# Side-chain swaps in a minibinder against an Endozoicomonas helicase

The target is a helicase from Endozoicomonas, or possibly one domain of it: MKFRLLLWALGFMMKRASRKSQTFRKTLEGQDLTFQLSSKDGVARHYIVKDEQVYPVSGAITDPTFELSFASASKGFEILTAKNSQEAFMRGVQEQNIVATGDLSKMMWFQTMTSAMKG

The starting design is a 92-residue minibinder: SKELKKLKKALKKYSKKLIKLAKELQKSGLTLKEIEKLAKEHKKIVSKAFKKMRKNGVDASSGDIEVENVYKYYALLSQFLKKKIKKARKNQ

Predicted structure:
């Protein structure tokens, strides 16, 4: 429940930012991709990035440009809501609580985008 | 401070090098030798970035965006390099 709601809220925030913030839209320039956030226990949402907009979509898609798969919904919620998000993400990847697949350079772009949002 | 601005500029430069390395790592047809060379380059860049952070008294807890990016890229690249090396050794 909590992780599913969080993924929806992240999509809402990104969609709103893409409509309301020119600074955020600049991070989307030239990007045409679909990324997925999911958990091994079955929660999934994907996000279409096109024309400097973000379109969140419920459920899983095959062959996203990249995916961050959390070991469980509980771990995904814990990591994404951690006070020190960079430490939680790093530990999650190191401990296999986050498995990253797909286009690594687009994944790294995503981290830049989300870091700028938090700034 | 001027020292902090200089650190952020250096870390941004190292982050750009890591992004370029990620693009090279994703090219098709890489041999085990080529992947291992990229792993050594990754280690060099990260070592230099961490050294600069230590000199300035910053680490993962700082909350700084440029520091955050270095740690996240290090974690992601390390995971991908491990997978690539393992796969390349199996196909040998």
């Amino acid at each position: 429940m909590k992780f599913r709601l969080l993924l929806w809220a992240l999509g809402f925030m990104m969609k709103r930012a893409s409509r309301k913030s020119q600074t955020f839209r600049k991070t989307l320039e030239g990007q045409d991709l679909t990324f997925q956030l999911s958990s091994k226990d079955g929660v999934a949402r994907h996000y279409i990035v096109k024309d400097e907009q973000v379109y969140p979509v419920s459920g899983a898609i095959t062959d996203p440009t990249f995916e961050l798969s959390f070991a469980s919904a509980s771990k995904g919620f814990e990591i994404l809501t951690a006070k020190n998000s960079q430490e939680a993400f790093m530990r999650g990847v190191q401990e296999q609580n986050i498995v990253a697949t797909g286009d690594l350079s687009k994944m790294m772009w995503f981290q830049t985008m989300t870091s700028a949002m938090k700034g | 401070s001027k020292e902090l601005k200089k650190l952020k500029k250096a870390l941004k430069k190292y982050s750009k090098k890591l992004i370029k390395l990620a693009k090279e790592l994703q090219k098709s047809g890489l041999t085990l030798k080529e992947i291992e060379k990229l792993a050594k380059e990754h280690k060099k860049i990260v070592s230099k970035a961490f050294k600069k952070m230590r000199k300035n008294g910053v680490d993962a807890s700082s909350g700084d965006i440029e520091v955050e990016n270095v740690y996240k890229y290090y974690a992601l690249l390390s995971q991908f390099l491990k997978k690539k090396i393992k796969k390349a050794r199996k196909n040998q």

The site combines a hydrophobic helical surface (target F89, M90, V93, L104, M107 and M108) with a short strand (I98 to T101) and a loop (G102 and D103). The binder lays helix 3 across it, while helix 1 approaches the end around target L104. Throughout, residues numbered 84 or higher belong to the target, and lower numbers to the binder.

All structures and outcomes here are computed predictions, with no experimental test behind them. Each step is built on the best design so far, called the reference, and compared with it.

## Step 1: S62L, Y73W and Q79R

S62L, Y73W and Q79R together seem unfavorable to predicted binding. The variant has no reliable pose, so only the old contacts offer clues. Loop residue S62 has no steady partner, but Y73 hydrogen bonds to target T112 and the M108 backbone, and Q79 to the backbone of V93, I98 and A100. Larger side chains may not fit those arrangements, though no single swap can be blamed. The starting design remains the reference.

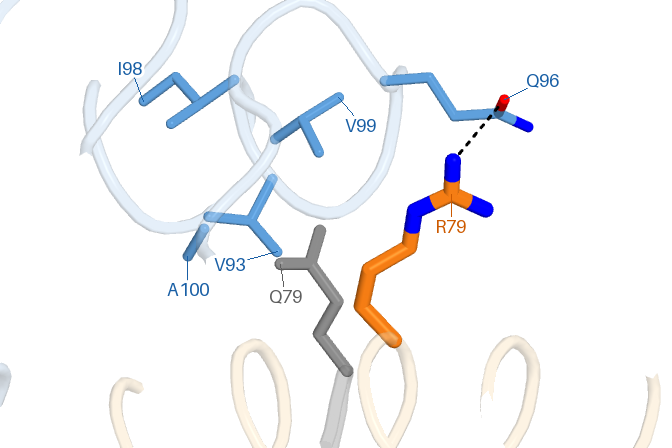
Q79R near target V93, I98 and A100, with the old side chain in gray, the new one in orange and target residues in blue. Each close-up shows one of several predicted models, with close polar atoms joined by dashes; the text counts only contacts that most of the models share.

## Step 2: Q26F, S61Q and I65Q

Combining Q26F, S61Q and I65Q weakens predicted binding, and again the complex cannot be placed with confidence. S61 and I65 only graze the target, whereas Q26 hydrogen bonds to target D103 and the L104 backbone. Phenylalanine cannot make those bonds, so it is a plausible suspect. The swaps are dropped.

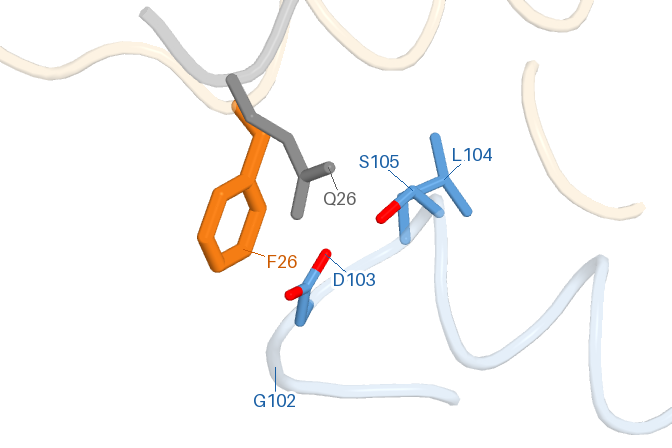
Q26F beside target G102, D103, L104 and S105.

## Step 3: L25V and K72F

For the L25V and K72F variant, predicted affinity improves greatly. K72 lies against target Q86 and F89 and hydrogen bonds to Q111. F72 gives up that bond and the Q86 contact, but keeps F89 and Q111 and reaches M107. An aromatic ring plausibly suits this greasy spot better than a charge that is costly to bury.

V25 loses the faint touch that leucine has on L104, and nearby contacts rearrange, with binder N69 now bonding to Q111. The chemistry points to F72, but the gain belongs to the pair, which becomes the reference.

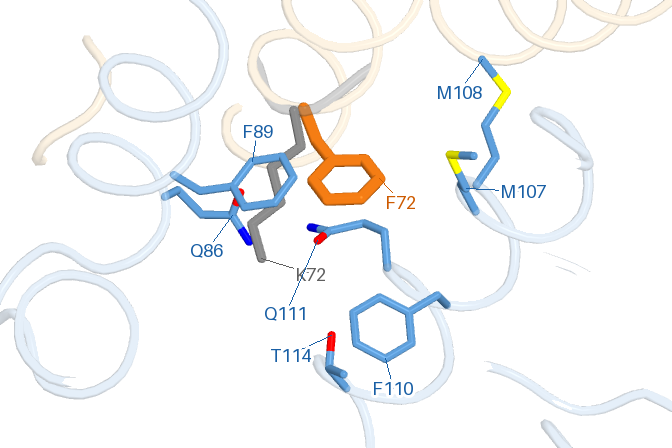
K72F among target Q86, F89, M107 and Q111.

## Step 4: E68D

Next comes E68D, and the computed verdict is neutral. Both acids rest against target Q86 from helix 3, so the shorter one appears to reach far enough. The reference keeps E68.

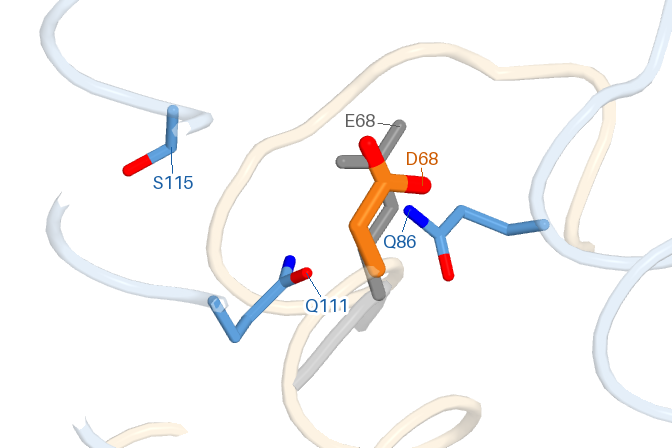
E68D near target Q86, Q111 and S115.

## Step 5: E68S and F72E

With E68S and F72E, binding probably deteriorates, going by the prediction. S68 still meets target Q86. E72 touches Q86, F89 and Q111, much as lysine does, but misses M107, and the bond from binder N69 to Q111 disappears. Putting a charge back on this hydrophobic patch is the likelier cause, although serine may contribute. Neither is kept.

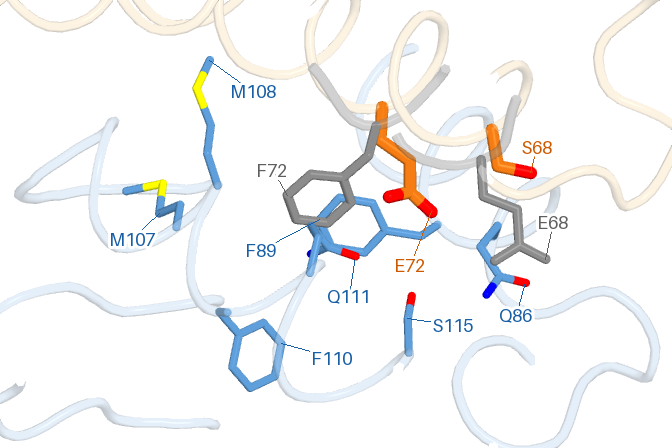
F72E and E68S with target Q86, F89, M107 and Q111.

## Step 6: K83R

The binder carrying K83R is predicted to outperform the reference. Lysine and arginine both hydrogen bond to the backbone of target A100, on the strand, so the contacts alone do not explain the gain. Arginine's broad, flat group of donors may meet the carbonyl with better geometry. R83 joins the reference.

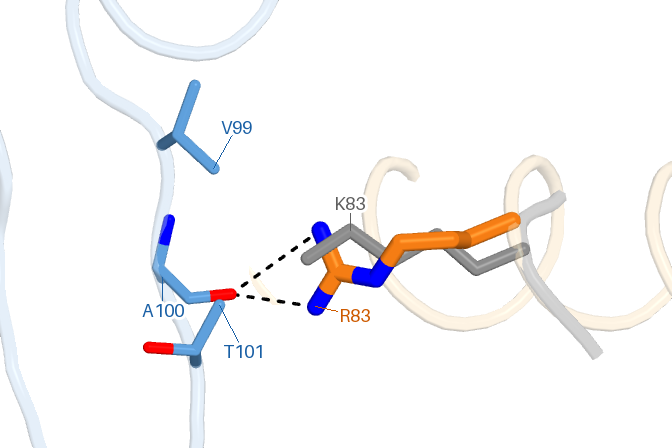
K83R alongside target V99, A100 and T101.

## Step 7: L18I and L77I

Placed in the reference, L18I and L77I seem inconsequential for predicted binding. I18 loses a marginal touch on target M108, while I77 keeps M108 but lets go of L104. Both side chains stay hydrophobic and the same size, which may be why the change in branching matters little. The reference stands.

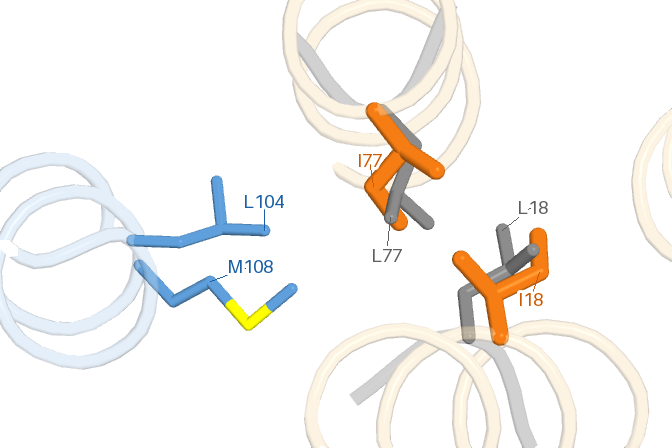
L77I and L18I near target L104 and M108.

## Step 8: Q26D, L76V and L77I

The combination of Q26D, L76V and L77I improves predicted binding. D26 sits close to target D103, which ought to be repulsive. However, it keeps the hydrogen bond to the L104 backbone and trades the one to G102 for bonds to the backbone and side chain of S105. A short carboxylate is well suited to capping exposed NH groups at the start of a helix, which may outweigh the repulsion.

V76 retains target F89, L104 and M107 and adds M108, and I77 here touches both L104 and M108. Binder V25 also gains L104 and F72 gains F110, suggesting a snugger fit overall. The credit cannot be divided, and all three swaps enter the reference.

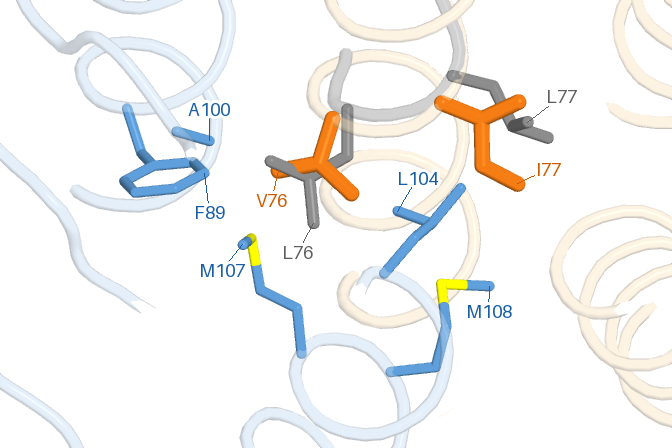
L76V and L77I against target F89, L104, M107 and M108.

## Step 9: I19K, A22G and D64N

For the I19K, A22G and D64N variant, predicted affinity holds steady. K19 leans on target M108, which isoleucine only brushes, while G22 loses most of alanine's packing on L104 and M108. Loop position 64 has no lasting contact either way. The effects may be small or may cancel, and none of the swaps is retained.

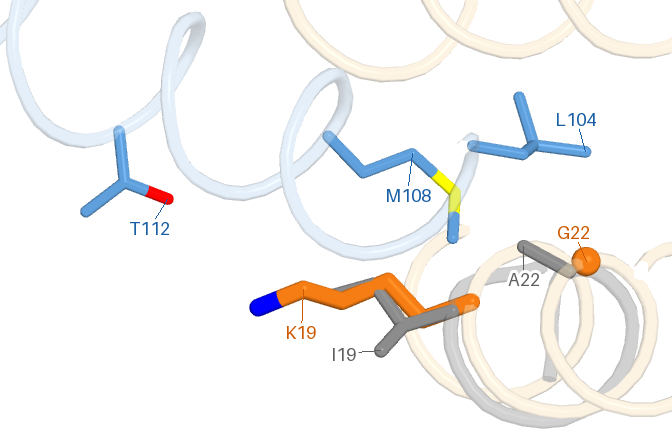
A22G and I19K near target L104, M108 and T112.

## Step 10: A22G and E68D

A22G paired with E68D also gets a neutral computed verdict. Glycine again only skims the target, suggesting that alanine's methyl group is dispensable. In the current reference, E68 forms a salt bridge with target K118, and D68 preserves both that and the Q86 contact. The reference is unchanged.

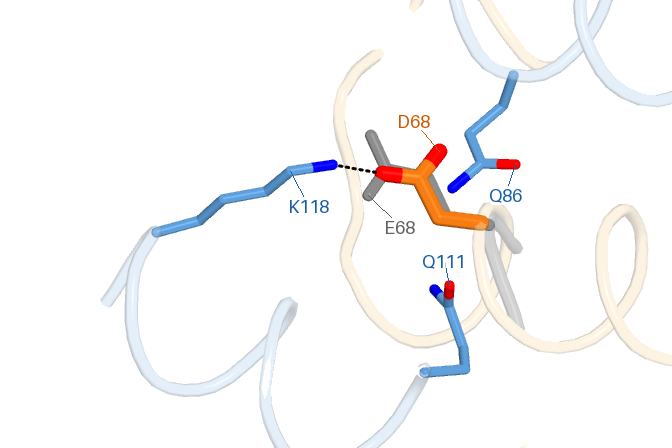
E68D with target Q86, Q111 and K118.

## Step 11: I65Y

With I65Y, binding is expected to persist about unchanged. Either side chain rests on target S115 at the edge of the site, and binder A60 loses its contact with E87. The larger ring finds no new partner, which may be why it adds nothing. I65 stays.

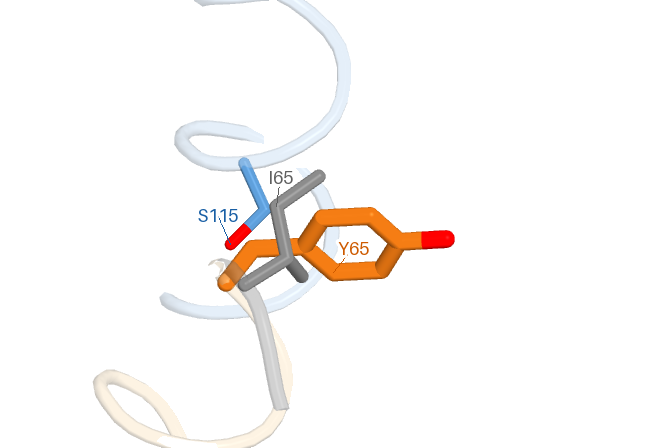
I65Y next to target S115.

## Step 12: E68K, A75G and F80Y

The binder carrying E68K, A75G and F80Y is predicted to underperform the reference. K68 removes the salt bridge to target K118. G75 loses M90 and most of its contact with V93, and glycine also tends to destabilize a helix. Y80 keeps phenylalanine's packing and adds hydrogen bonds to the T101 and G102 backbone. Whatever those bonds are worth, the combination loses and is dropped.

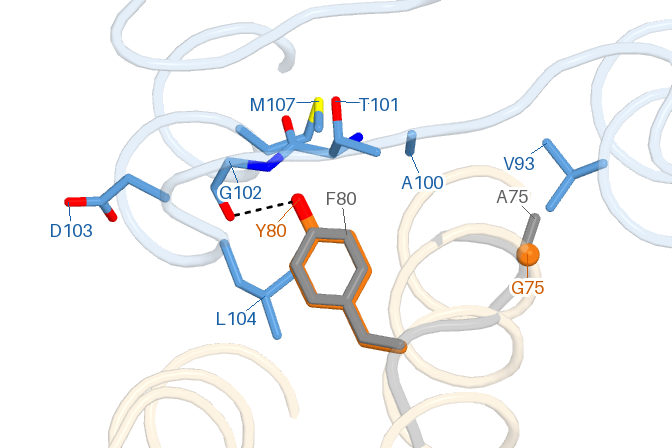
F80Y and A75G with target V93, T101, G102, L104 and M107.

## Step 13: I19F

I19F seems to make no difference to predicted binding. From helix 1, the ring reaches target M108 and W109, where isoleucine only grazes M108. Binder F72 meanwhile loses F110, so a gain at the rim may be offset in the center. The reference keeps I19.

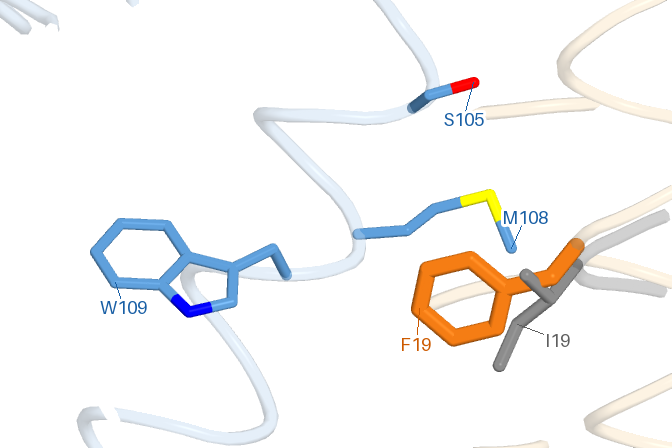
I19F near target S105, M108 and W109.

## Step 14: A22G, D26N and A75G

Together, A22G, D26N and A75G weaken predicted binding. A22G has been tolerated before, so suspicion falls on the other two. N26 replaces the charge repulsion with a hydrogen bond to target D103 and still bonds to the L104 backbone, but it loses the bonds to S105. G75 again gives up packing on M90 and V93. Either loss could be responsible, and nothing is carried forward.

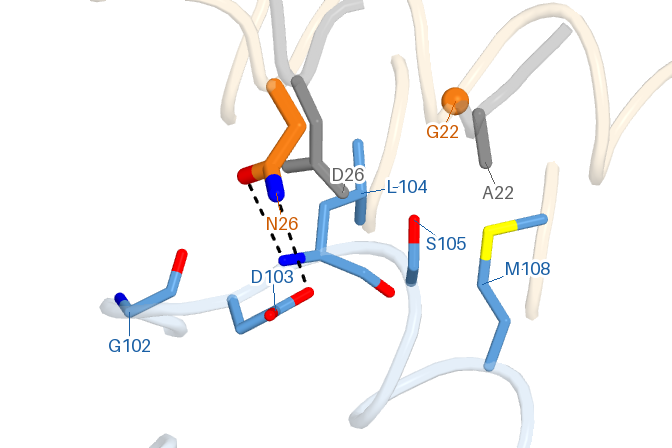
D26N and A22G beside target D103, L104, S105 and M108.

## Step 15: N69Y

For the N69Y variant, predicted affinity declines. Asparagine hydrogen bonds to target Q111, while tyrosine lies against M108 and Q111 and bonds to T112. Binder E68 even gains bonds to Q111 and S115. But other packing suffers: A22 loses M108, Y73 loses Q111 and V76 loses M107. The bulky ring may wedge the surfaces apart, so N69 stays.

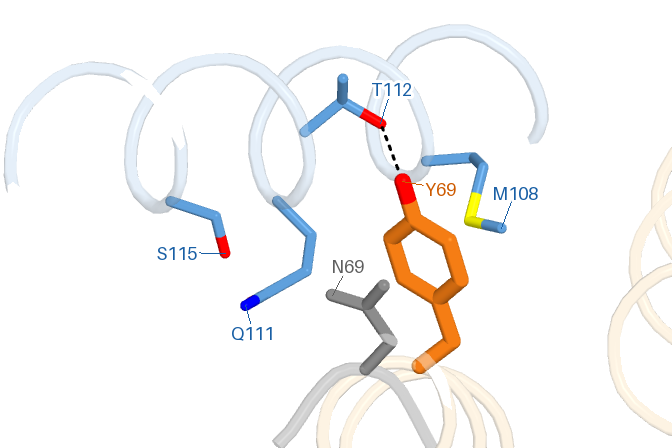
N69Y among target M108, Q111, T112 and S115.

## Step 16: D26L and A60Y

For D26L with A60Y, the computed verdict is a large loss. L26 touches target D103 and L104 but cannot hydrogen bond, presumably leaving the start of that helix uncapped. In the loop, Y60 adds contact with N84 and a bond to E87, yet the salt bridge from binder E68 to K118 disappears, as do contacts from F72 to F110 and Y73 to Q111. Both swaps may contribute, and both are dropped.

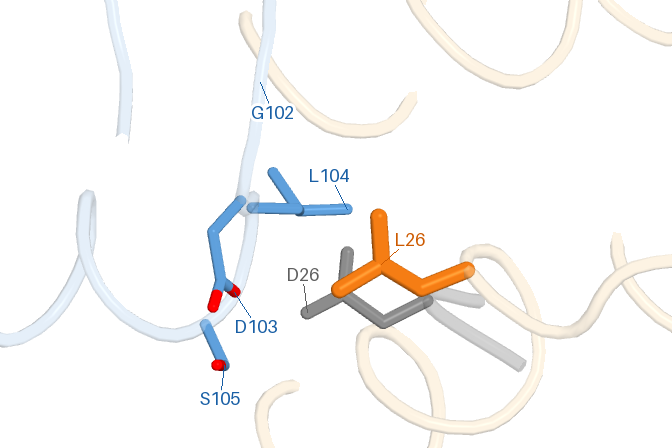
D26L beside target G102, D103, L104 and S105.

## Step 17: I65T and I77H

With I65T and I77H, the prediction is that binding probably deteriorates. T65 retains only a light touch on target S115. H77 keeps L104 but loses M108, and binder F72 slips off F110. A polar ring is likely a poor substitute for an aliphatic side chain against leucine and methionine, though it is not tested alone. The reference stands.

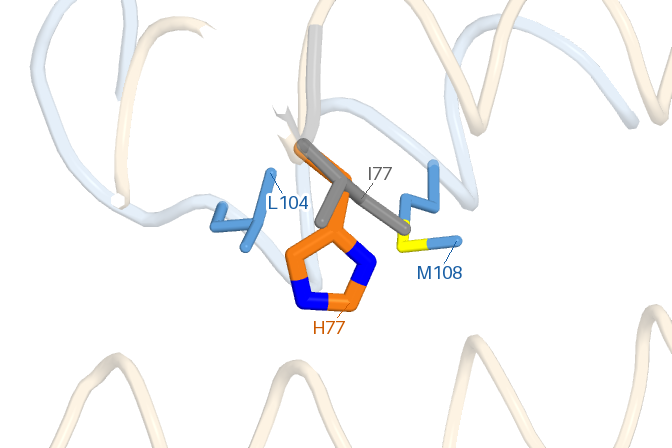
I77H facing target L104 and M108.

## Step 18: F72V

The binder carrying F72V is expected to bind less well than the reference. Valine still touches target F89 and Q111 but no longer reaches M107 or F110. Binder Y74 also loses M90, and E68 loses its salt bridge. This single swap suggests that being hydrophobic is not enough here: like lysine and glutamate, valine misses M107, which the ring reaches. F72 is retained.

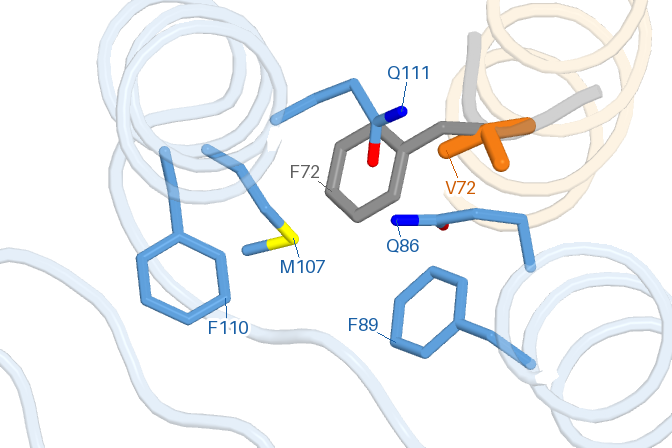
F72V with target F89, M107, F110 and Q111.

## Step 19: A22M and D26Y

A22M and D26Y together appear strongly unfavorable to predicted binding, and no dependable pose emerges. Methionine may crowd the space that alanine occupies against target L104 and M108, while tyrosine is unlikely to reproduce aspartate's close bonds to L104 and S105. With no pose to inspect, these remain guesses. Neither swap is kept.

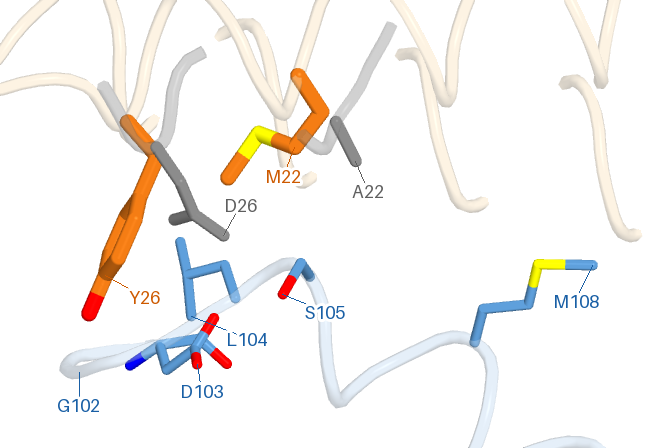
D26Y and A22M near target D103, L104, S105 and M108.

## The best design

The best design is the reference established in step 8: SKELKKLKKALKKYSKKLIKLAKEVDKSGLTLKEIEKLAKEHKKIVSKAFKKMRKNGVDASSGDIEVENVYFYYAVISQFLKRKIKKARKNQ

It carries L25V, Q26D, K72F, L76V, L77I and K83R. Its modelled interface is confident, and it is predicted to bind far better than the starting design.

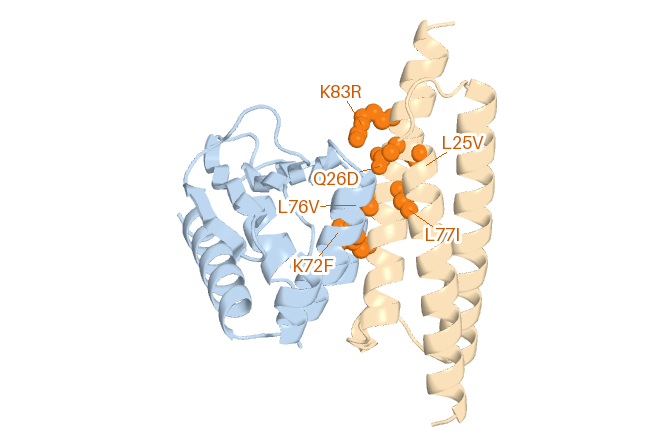
The whole final complex, with the target in pale blue, the binder in pale orange and side chains that differ from the start as orange spheres.

## What this target wants from a binder

The predictions favor a hydrophobic face on helix 3 covering target F89, M90, V93, L104, M107 and M108. Phenylalanine at binder position 72 has the clearest support. Around it sit a small A75, aliphatic V76 and I77, and aromatic F80, although none of these is varied alone.

At the borders, the predictions favor polar groups that meet the target's backbone. D26 caps the helix beginning at L104, while Q79 and R83 engage the strand, with arginine preferred over lysine at 83. A compact N69 serves target Q111, and either acid at 68 can pair with K118. Positions 19 and 65 tolerate an aromatic ring without predicted benefit.

The changes to avoid on their own evidence are valine at 72 and tyrosine at 69. Large hydrophobic residues at 26, glycine at 75, glutamate at 72 and histidine at 77 appear only in combinations with weaker predicted binding, so they also deserve caution. A new contact is worth little if it disturbs the central packing.